The target was a lipocalin/cytosolic fatty-acid binding domain-containing protein from Clupeocephala.

Target sequence: MKMPRETIGFLMLLSVVHASVRPQKNFDLQKFAGRWYRVGLAYDSPGFVPYRSKLTISTGVVVPQETGNVNVTMWSLLSSGCKRKVYIYERTSVPGVFNYYSSRHRRMNDVTVVETNYNEYALVLKHRKLDKELSQVSLYGRTKKLRTDLMEKFRAYATALGFSKESILTPPSASKQNLKLSYEGVLITEVFKAVLDPFEF

Starting nanobody, numbered sequentially along the chain: EVQLVESGGGLVQPGGSLRLSCTASGMSGIPLRMGWYRQAPGNQRELAATITFNGRINYADSVKGRFTISRDKNTVYLQMNSLKPEDTAVYYCHLLVFPPGFGLEDYWGQGTQVTVSS

Folding the sequences together gives this model.
Amino acid sequence: MKMPRETIGFLMLLSVVHASVRPQKNFDLQKFAGRWYRVGLAYDSPGFVPYRSKLTISTGVVVPQETGNVNVTMWSLLSSGCKRKVYIYERTSVPGVFNYYSSRHRRMNDVTVVETNYNEYALVLKHRKLDKELSQVSLYGRTKKLRTDLMEKFRAYATALGFSKESILTPPSASKQNLKLSYEGVLITEVFKAVLDPFEF
Amino acid sequence: EVQLVESGGGLVQPGGSLRLSCTASGMSGIPLRMGWYRQAPGNQRELAATITFNGRINYADSVKGRFTISRDKNTVYLQMNSLKPEDTAVYYCHLLVFPPGFGLEDYWGQGTQVTVSS
Repeated sequence: MKMPRETIGFLMLLSVVHASVRPQKNFDLQKFAGRWYRVGLAYDSPGFVPYRSKLTISTGVVVPQETGNVNVTMWSLLSSGCKRKVYIYERTSVPGVFNYYSSRHRRMNDVTVVETNYNEYALVLKHRKLDKELSQVSLYGRTKKLRTDLMEKFRAYATALGFSKESILTPPSASKQNLKLSYEGVLITEVFKAVLDPFEF
Repeated sequence: EVQLVESGGGLVQPGGSLRLSCTASGMSGIPLRMGWYRQAPGNQRELAATITFNGRINYADSVKGRFTISRDKNTVYLQMNSLKPEDTAVYYCHLLVFPPGFGLEDYWGQGTQVTVSS
């Protein structure tokens, strides 16, 4: 099967990014499996700005497949109930690095588990090239609340990468937010999508 | 041990140019941000320019349009054009690293003198 020219260029840029970002040493997918809560997000895409105040803690379950690929089911709790989406992250030759295709952007995304102690936290980087080197950093916890020092280390890491204070978000752990039908020209459906997968915006 | 090897300083006339370089080695983690800070005699060390591994650049207002920072792997370069006497300072390479254990560590070079005088 012949790859499109855009896909080839994307793979070459991914190689350069991998040289500057390392995954968790000796990444163990079986230890990484199970439930995680996204408790922190650093993301400054202009498309995401209208949704910053709508962000809630979302949860997902990582289910390894025999192929080494990962099935990730994500949920967000909204006033209208839970919304969910399933992602398939494909393994790469580098343990702790995955990719998936965004149909919305027609681009491959890298997902790197930068650091995890498996039983408490994980720091995850998403990157999409060919779109101004767009990056998103997320902090995951095995619980909805993490120690203050981990939250502060996340903010320091995101700040060191150049994210502004306004783009570093740590939503409340127990908030049940009621979403209005319309938000200043933003459809309720788009709000659901942005909360589940901010990197698509 | 982390090593920062700086070069490129010197004496130049006003309006001249210099190019600084700094190569980082011996890190246990990945460089997150590299750059240059400067300190004139009697003054506090201040930002000149930084660049992150994802290409985000920050310049002090006093050098915008005259200085250009770039990075190739673990080496950072500062091209300094249209130099003025007030650019006279010791220029320090600064490295911010993400070592294992969710840490952030920073390192400073020994400094290179830049002197702009007629």

All structures and binding effects described here were computed, not measured.

## Design 1: F98Q/P99W/F102R

For F98Q/P99W/F102R, the predicted outcome was a loss of affinity relative to the starting nanobody. In the binder's CDR3, F98 had rested against target V114, E115, L123 and Y157, while F102 had lain among Y121, L123, L139, L150, K153 and F154 and made a backbone hydrogen bond to E115. Binder P99 had only grazed E115. The variant could not be placed reliably, but exchanging two aromatic rings for polar side chains plausibly sacrificed much hydrophobic contact. The starting sequence remained the current lead.

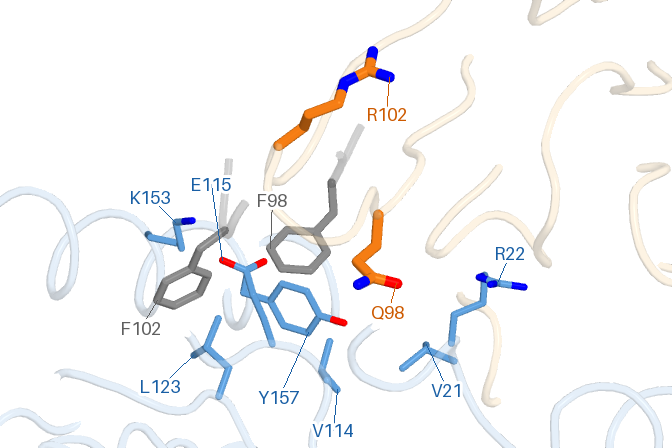
F98Q and F102R near target E115, L123, K153 and Y157, with old side chains in gray, new ones in orange and target residues in blue. These views use one predicted model apiece and draw its polar contacts as dashes; the discussion ignores those that don't recur across predictions.

## Design 2: T52Q/F98I

Compared with the current lead, T52Q/F98I was computed to bind far worse. Binder T52, in CDR2, had sat against target L161, and no dependable model emerged to show what replaced that contact. Glutamine may have been too long for the space, or isoleucine too short to cover the surface that F98 had reached.

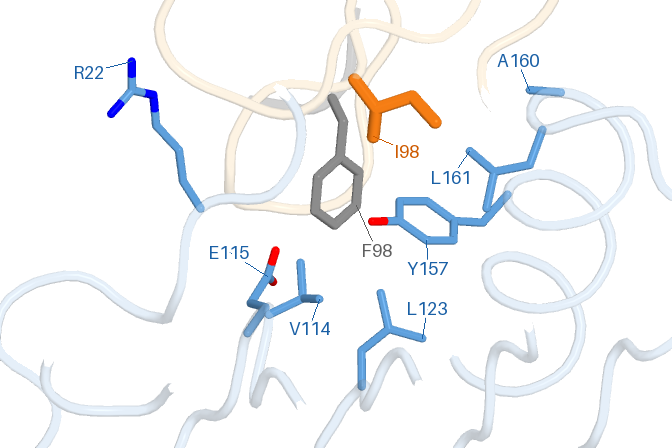
F98I beside target V114, E115, L123 and Y157.

## Design 3: I30T/N54L

The replacements I30T/N54L appeared favorable to predicted binding. In the binder's CDR2, N54 had only skimmed target E133, S135 and L161, whereas leucine settled against L125, S135, L161 and F163. Binder T52 also gained a hydrogen bond to the L161 backbone. In CDR1, threonine kept only a faint version of the contact I30 had made with target R22. Filling a mostly hydrophobic patch with leucine was the likelier source of the gain, though the replacements were not tested separately. This design became the current lead.

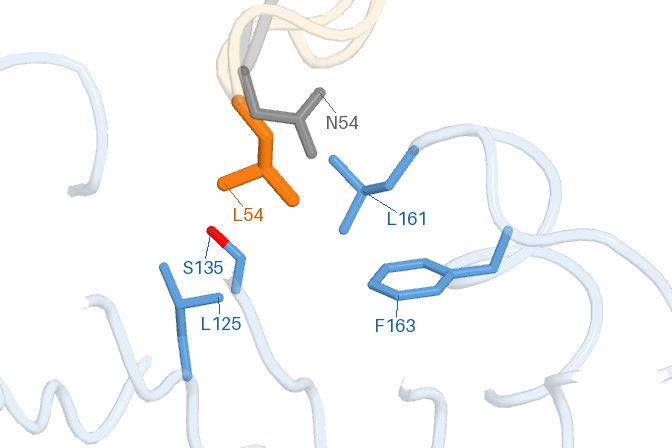
N54L among target L125, S135, L161 and F163.

## Design 4: T52N/G101L

Versus the current lead, the T52N/G101L variant was predicted to be much the weaker binder. T52 had both touched target L161 and hydrogen-bonded to its backbone, while the backbone of binder G101 had bonded to target E115. With no trustworthy structure for the variant, the cause stayed open. Asparagine could have misplaced the polar group, and leucine could have restricted a CDR3 conformation available to glycine.

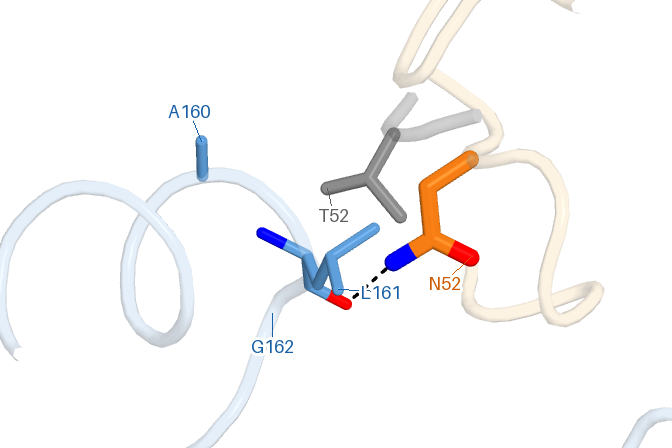
T52N next to target A160, L161 and G162.

## Design 5: F53L/N58K

After F53L/N58K, modelled binding to the target improved. In the binder's CDR2, F53 had contacted target V21 and L161, and leucine kept only V21. Position 58 had no lasting contact as either residue. In CDR3, F98 gained target K153, but F102 lost Y121, L123 and its hydrogen bond to E115. These contacts did not readily explain the improvement. Both replacements were carried forward in the current lead.

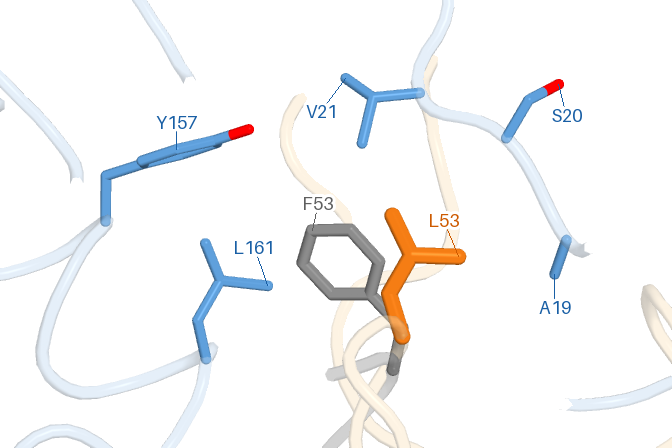
F53L near target S20, V21 and L161.

## Design 6: G55L/R56T/F102E

For G55L/R56T/F102E, the prediction was a large loss of affinity. R56, in the binder's CDR2, had formed a salt bridge with target D44, hydrogen-bonded to the G162 backbone and lain against G162 and F163. The short, neutral threonine merely brushed L161. Binder positions 55 and 102 had little contact before or after, so losing the arginine's interactions was the most evident explanation.

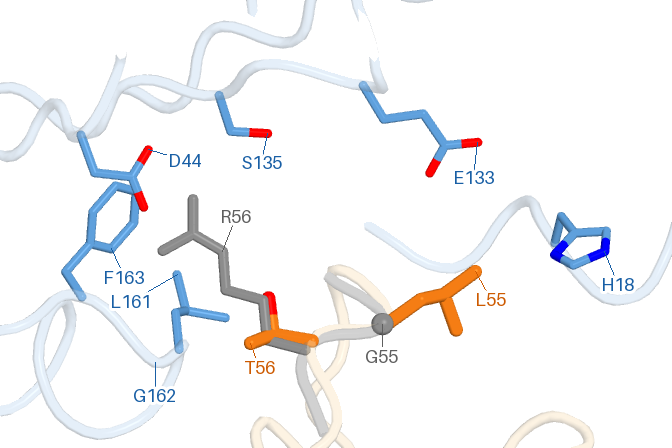
R56T and G55L with target D44, E133, L161, G162 and F163.

## Design 7: R56T/L104F

Set against the current lead, R56T/L104F came out worse in predicted binding. Binder T56 touched target G162 but again made no bridge to D44. In CDR3, L104 had covered the helical target residues A156 and A160, and phenylalanine added Y157. Binder L53 and L54 picked up target L161 and H127, respectively, while L32 lost A160. The added contacts apparently did not make up for the missing arginine.

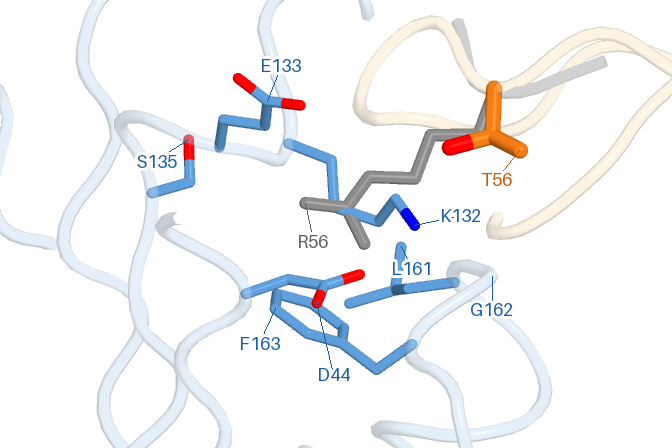
R56T with target D44, L161, G162 and F163.

## Design 8: R33F/F102E

In the model, R33F/F102E was strongly unfavorable to binding. R33, in the binder's CDR1, had lightly touched target T159 and A160, and phenylalanine grazed only A160. Position 102 remained in marginal contact with target K153. Such small changes did not account for the loss, although both replacements made the binder's net charge more negative.

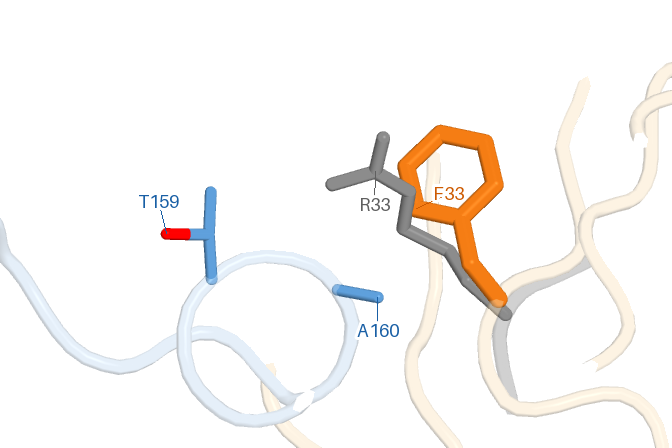
R33F beside target T159 and A160.

## Design 9: L32R/F98L

The L32R/F98L variant was expected to bind far more weakly than the current lead. L32, in the binder's CDR1, had nestled against target Y157, A160 and L161, and F98 had met Y157 along with L123 and K153. The new complex could not be modelled with confidence. Arginine probably suited this nonpolar surface poorly, and leucine offered less area than the ring it replaced.

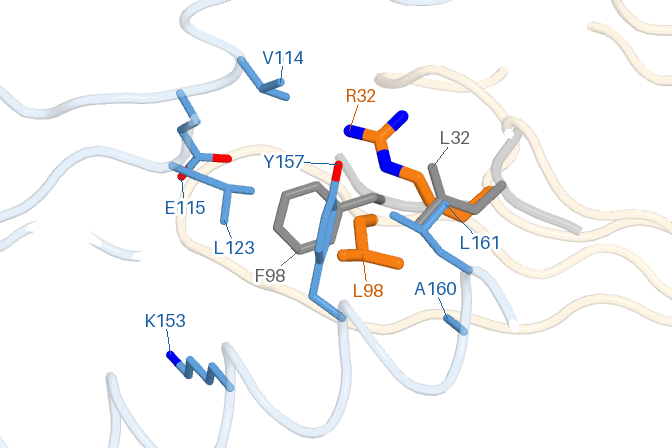
L32R and F98L around target L123, Y157, A160 and L161.

## Design 10: G29K/T52A/L104I

Predicted binding was reduced after G29K/T52A/L104I. The backbone of G29, in the binder's CDR1, had hydrogen-bonded to target R22, but lysine made no stable contact. Binder A52 still touched target L161 but had no hydroxyl to bond to its backbone, and I104 kept A156 while losing A160. Binder L54 also left S135, L161 and F163. New hydrogen bonds from binder R33 and R56 to the target backbone seemed insufficient compensation.

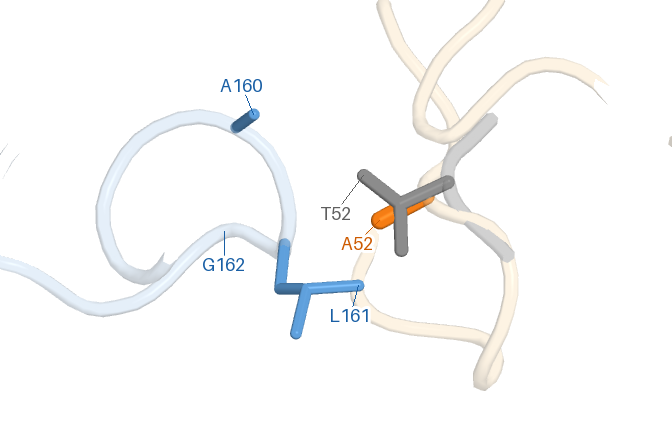
T52A next to target A160, L161 and G162.

## Design 11: L32Q/R56Y/F98I

For L32Q/R56Y/F98I, a large loss of affinity was predicted. Binder Q32 retained the leucine's target neighbors but placed a polar amide among them. Y56 hydrogen-bonded to target D44 without supplying the arginine's charge, and I98 held Y157 but lost L123 and K153. The binder shifted, and its L104 came away from target A156 and A160. Any of the three replacements could have contributed.

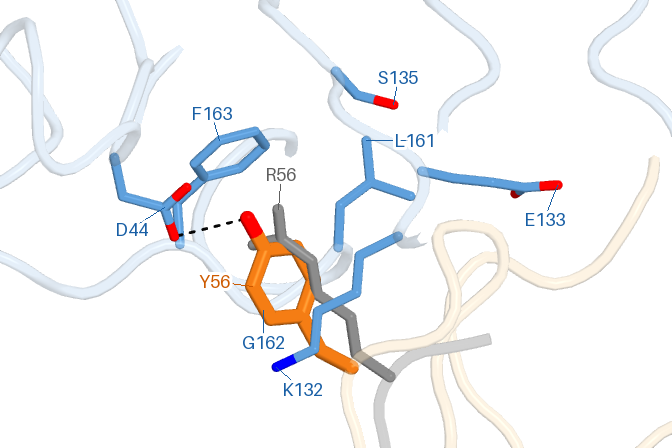
R56Y with target D44, G162 and F163.

## Design 12: L54D/G101R

Relative to the current lead, L54D/G101R was far worse in computed affinity. Binder L54 had occupied the patch formed by target L125, S135, L161 and F163, whereas G101 had only skirted E115 and K153. No reliable binding arrangement was found. Burying aspartate among mostly hydrophobic side chains would be costly, though the arginine may also have disturbed CDR3.

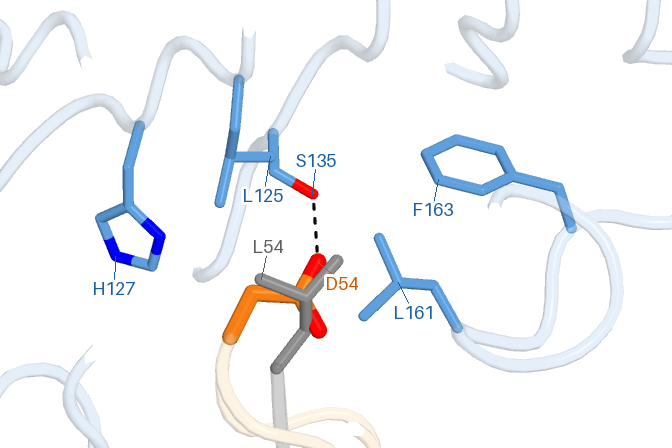
L54D among target L125, S135, L161 and F163.

## Design 13: T52L/L54P/P100V

The combination T52L/L54P/P100V appeared highly unfavorable to predicted binding, and the variant's position on the target was uncertain. Leucine could not reproduce the side-chain hydrogen bond from binder T52 to target L161. Proline removed the reach of L54 and may have distorted CDR2. Binder P100 had hardly met target E115, making the CDR2 replacements the likelier causes.

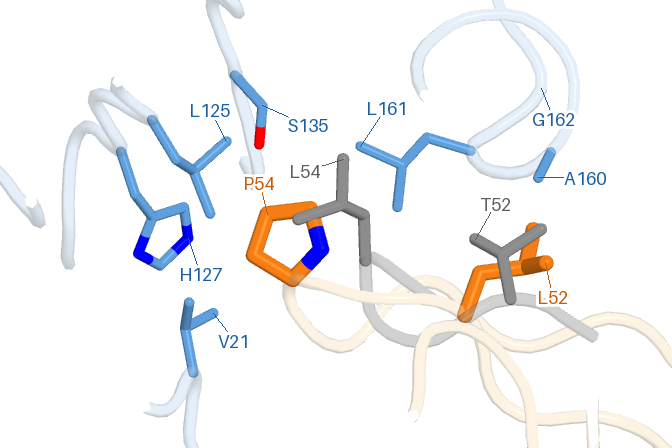
L54P and T52L near target L125, S135, L161 and G162.

## Design 14: R56N/G101K

Versus the current lead, R56N/G101K was modelled as a much weaker binder. Binder N56 hydrogen-bonded to the backbone of target L161 but gave up the contacts with D44, G162 and F163. K101 only grazed target K153, a residue of like charge. The result again suggested that a neutral hydrogen bond was a poor substitute for the salt bridge.

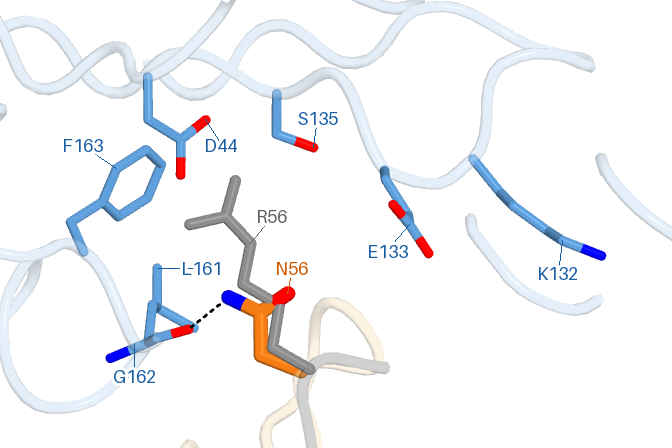
R56N with target D44, L161, G162 and F163.

## Design 15: R56H/L104Y

With R56H/L104Y, computed binding to the target declined. Binder H56 hydrogen-bonded to target D44 and the L161 backbone and still touched G162, but the salt bridge and the F163 contact were gone. Binder Y104 kept A156 without A160, F98 lost L123, and L53 regained L161. Histidine is usually uncharged at neutral pH, so it may have reached D44 without matching the arginine's attraction.

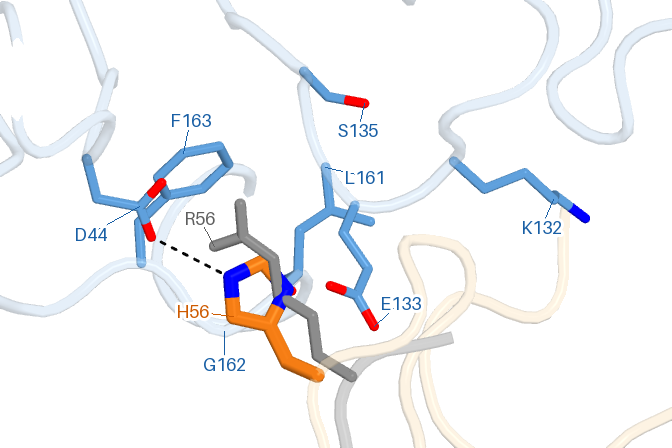
R56H with target D44, L161, G162 and F163.

## Design 16: F98I/G101P

For F98I/G101P, the expected outcome was lower affinity. Binder I98 once more retained only target Y157, while the P101 backbone gained a hydrogen bond to K153. The binder moved, bringing its F102 onto target L123 and K153 and its L53 onto L161, but lifting L104 from A156 and A160. Design 11 had shown a similar loss at L104, suggesting that the F98 ring helped to seat CDR3.

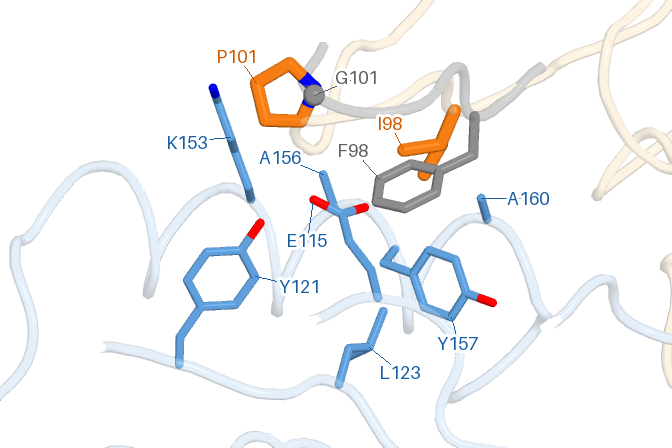
F98I and G101P near target L123, K153, A156 and Y157.

## Design 17: T52I/G55D

Compared with the current lead, T52I/G55D was predicted to bind far worse. Isoleucine, branched like threonine but lacking its hydroxyl, kept the contact with target L161 and lost the hydrogen bond. Binder position 55 exchanged a faint contact with target K132 for one with V17. Binder L54 lost S135 and L161, and L32 lost A160, despite new contacts from R33 and L53. As in design 10, the T52 hydroxyl seemed to help position L54, although replacing G55 could also have strained the loop.

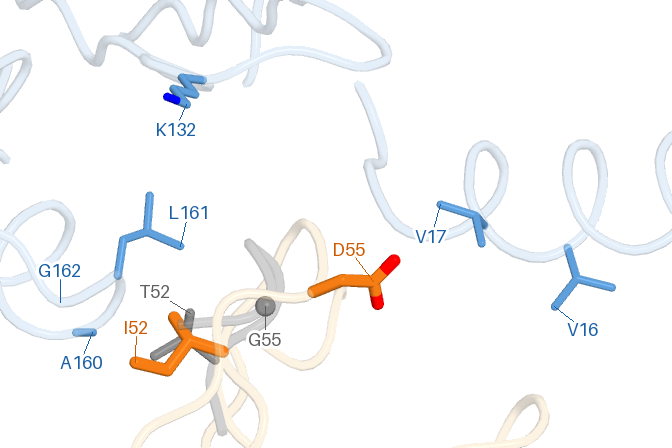
T52I and G55D with target V17, K132 and L161.

## Design 18: P100V/F102E/L104F

The CDR3 replacements P100V/F102E/L104F appeared favorable to modelled binding. Binder V100 lost the proline's slight contact with target E115. E102 made a backbone hydrogen bond to K153, which F102 had only brushed. F104 kept A156 and traded A160 for the aromatic Y157, and binder L53 regained L161. Each replacement had appeared in a design predicted to be weaker, but always alongside a change at R33, T52 or R56. Those partners may have masked a benefit, or the three may have worked together. This design became the current lead.

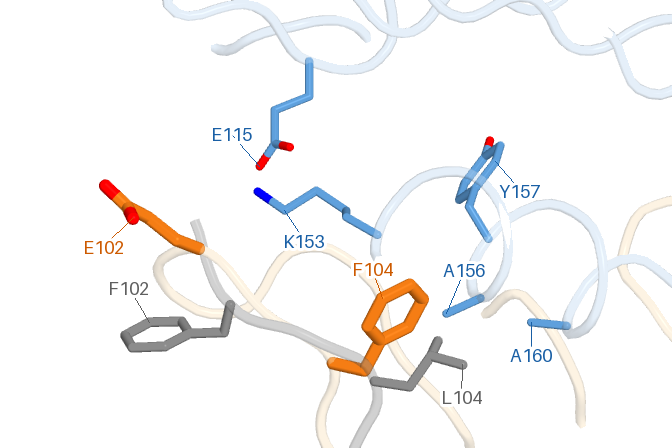
L104F and F102E beside target K153, A156, Y157 and A160.

## The final design

Design 18 was the best overall and was predicted to bind far better than the starting nanobody, with a confidently modelled interface. It carried I30T/F53L/N54L/N58K/P100V/F102E/L104F.

Final sequence: EVQLVESGGGLVQPGGSLRLSCTASGMSGTPLRMGWYRQAPGNQRELAATITLLGRIKYADSVKGRFTISRDKNTVYLQMNSLKPEDTAVYYCHLLVFPVGEGFEDYWGQGTQVTVSS

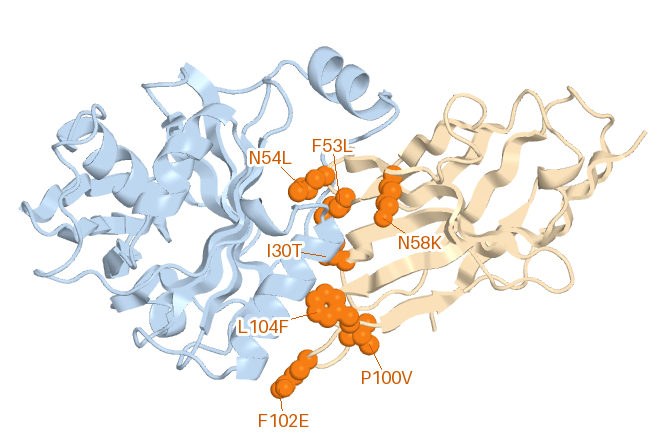
The final complex, with the target in pale blue, the binder in pale orange and side chains differing from the start as orange spheres.

## What the predictions favored

The predictions favored hydrophobic coverage of the helical target surface from K153 to L161 and its surroundings. Binder L32 covered Y157, A160 and L161, leucines at 53 and 54 reached V21, L161 and F163, and F104 lay against A156 and Y157. Position 98 appeared to need a large ring, since phenylalanine spanned from Y157 to the strand residues V114, E115 and L123.

Two polar residues in the binder's CDR2 complemented this surface: a small hydroxyl-bearing threonine at 52, bonded to the target L161 backbone, and a long, positive arginine at 56, paired with target D44. At the edges, binder M27 and T30 hydrogen-bonded to target R22, and the E102 backbone to K153.

Every design that replaced T52, R56 or F98 was predicted to be weaker, as were those with polar or charged residues at 32, aspartate or proline at 54, or a replacement of R33 or of the glycines at 29, 55 and 101. Because replacements were always combined, the evidence was strongest for the repeatedly tested positions. The predictions therefore favored keeping T52, R56 and F98, avoiding charge in the hydrophobic center, and refining the side chains around them.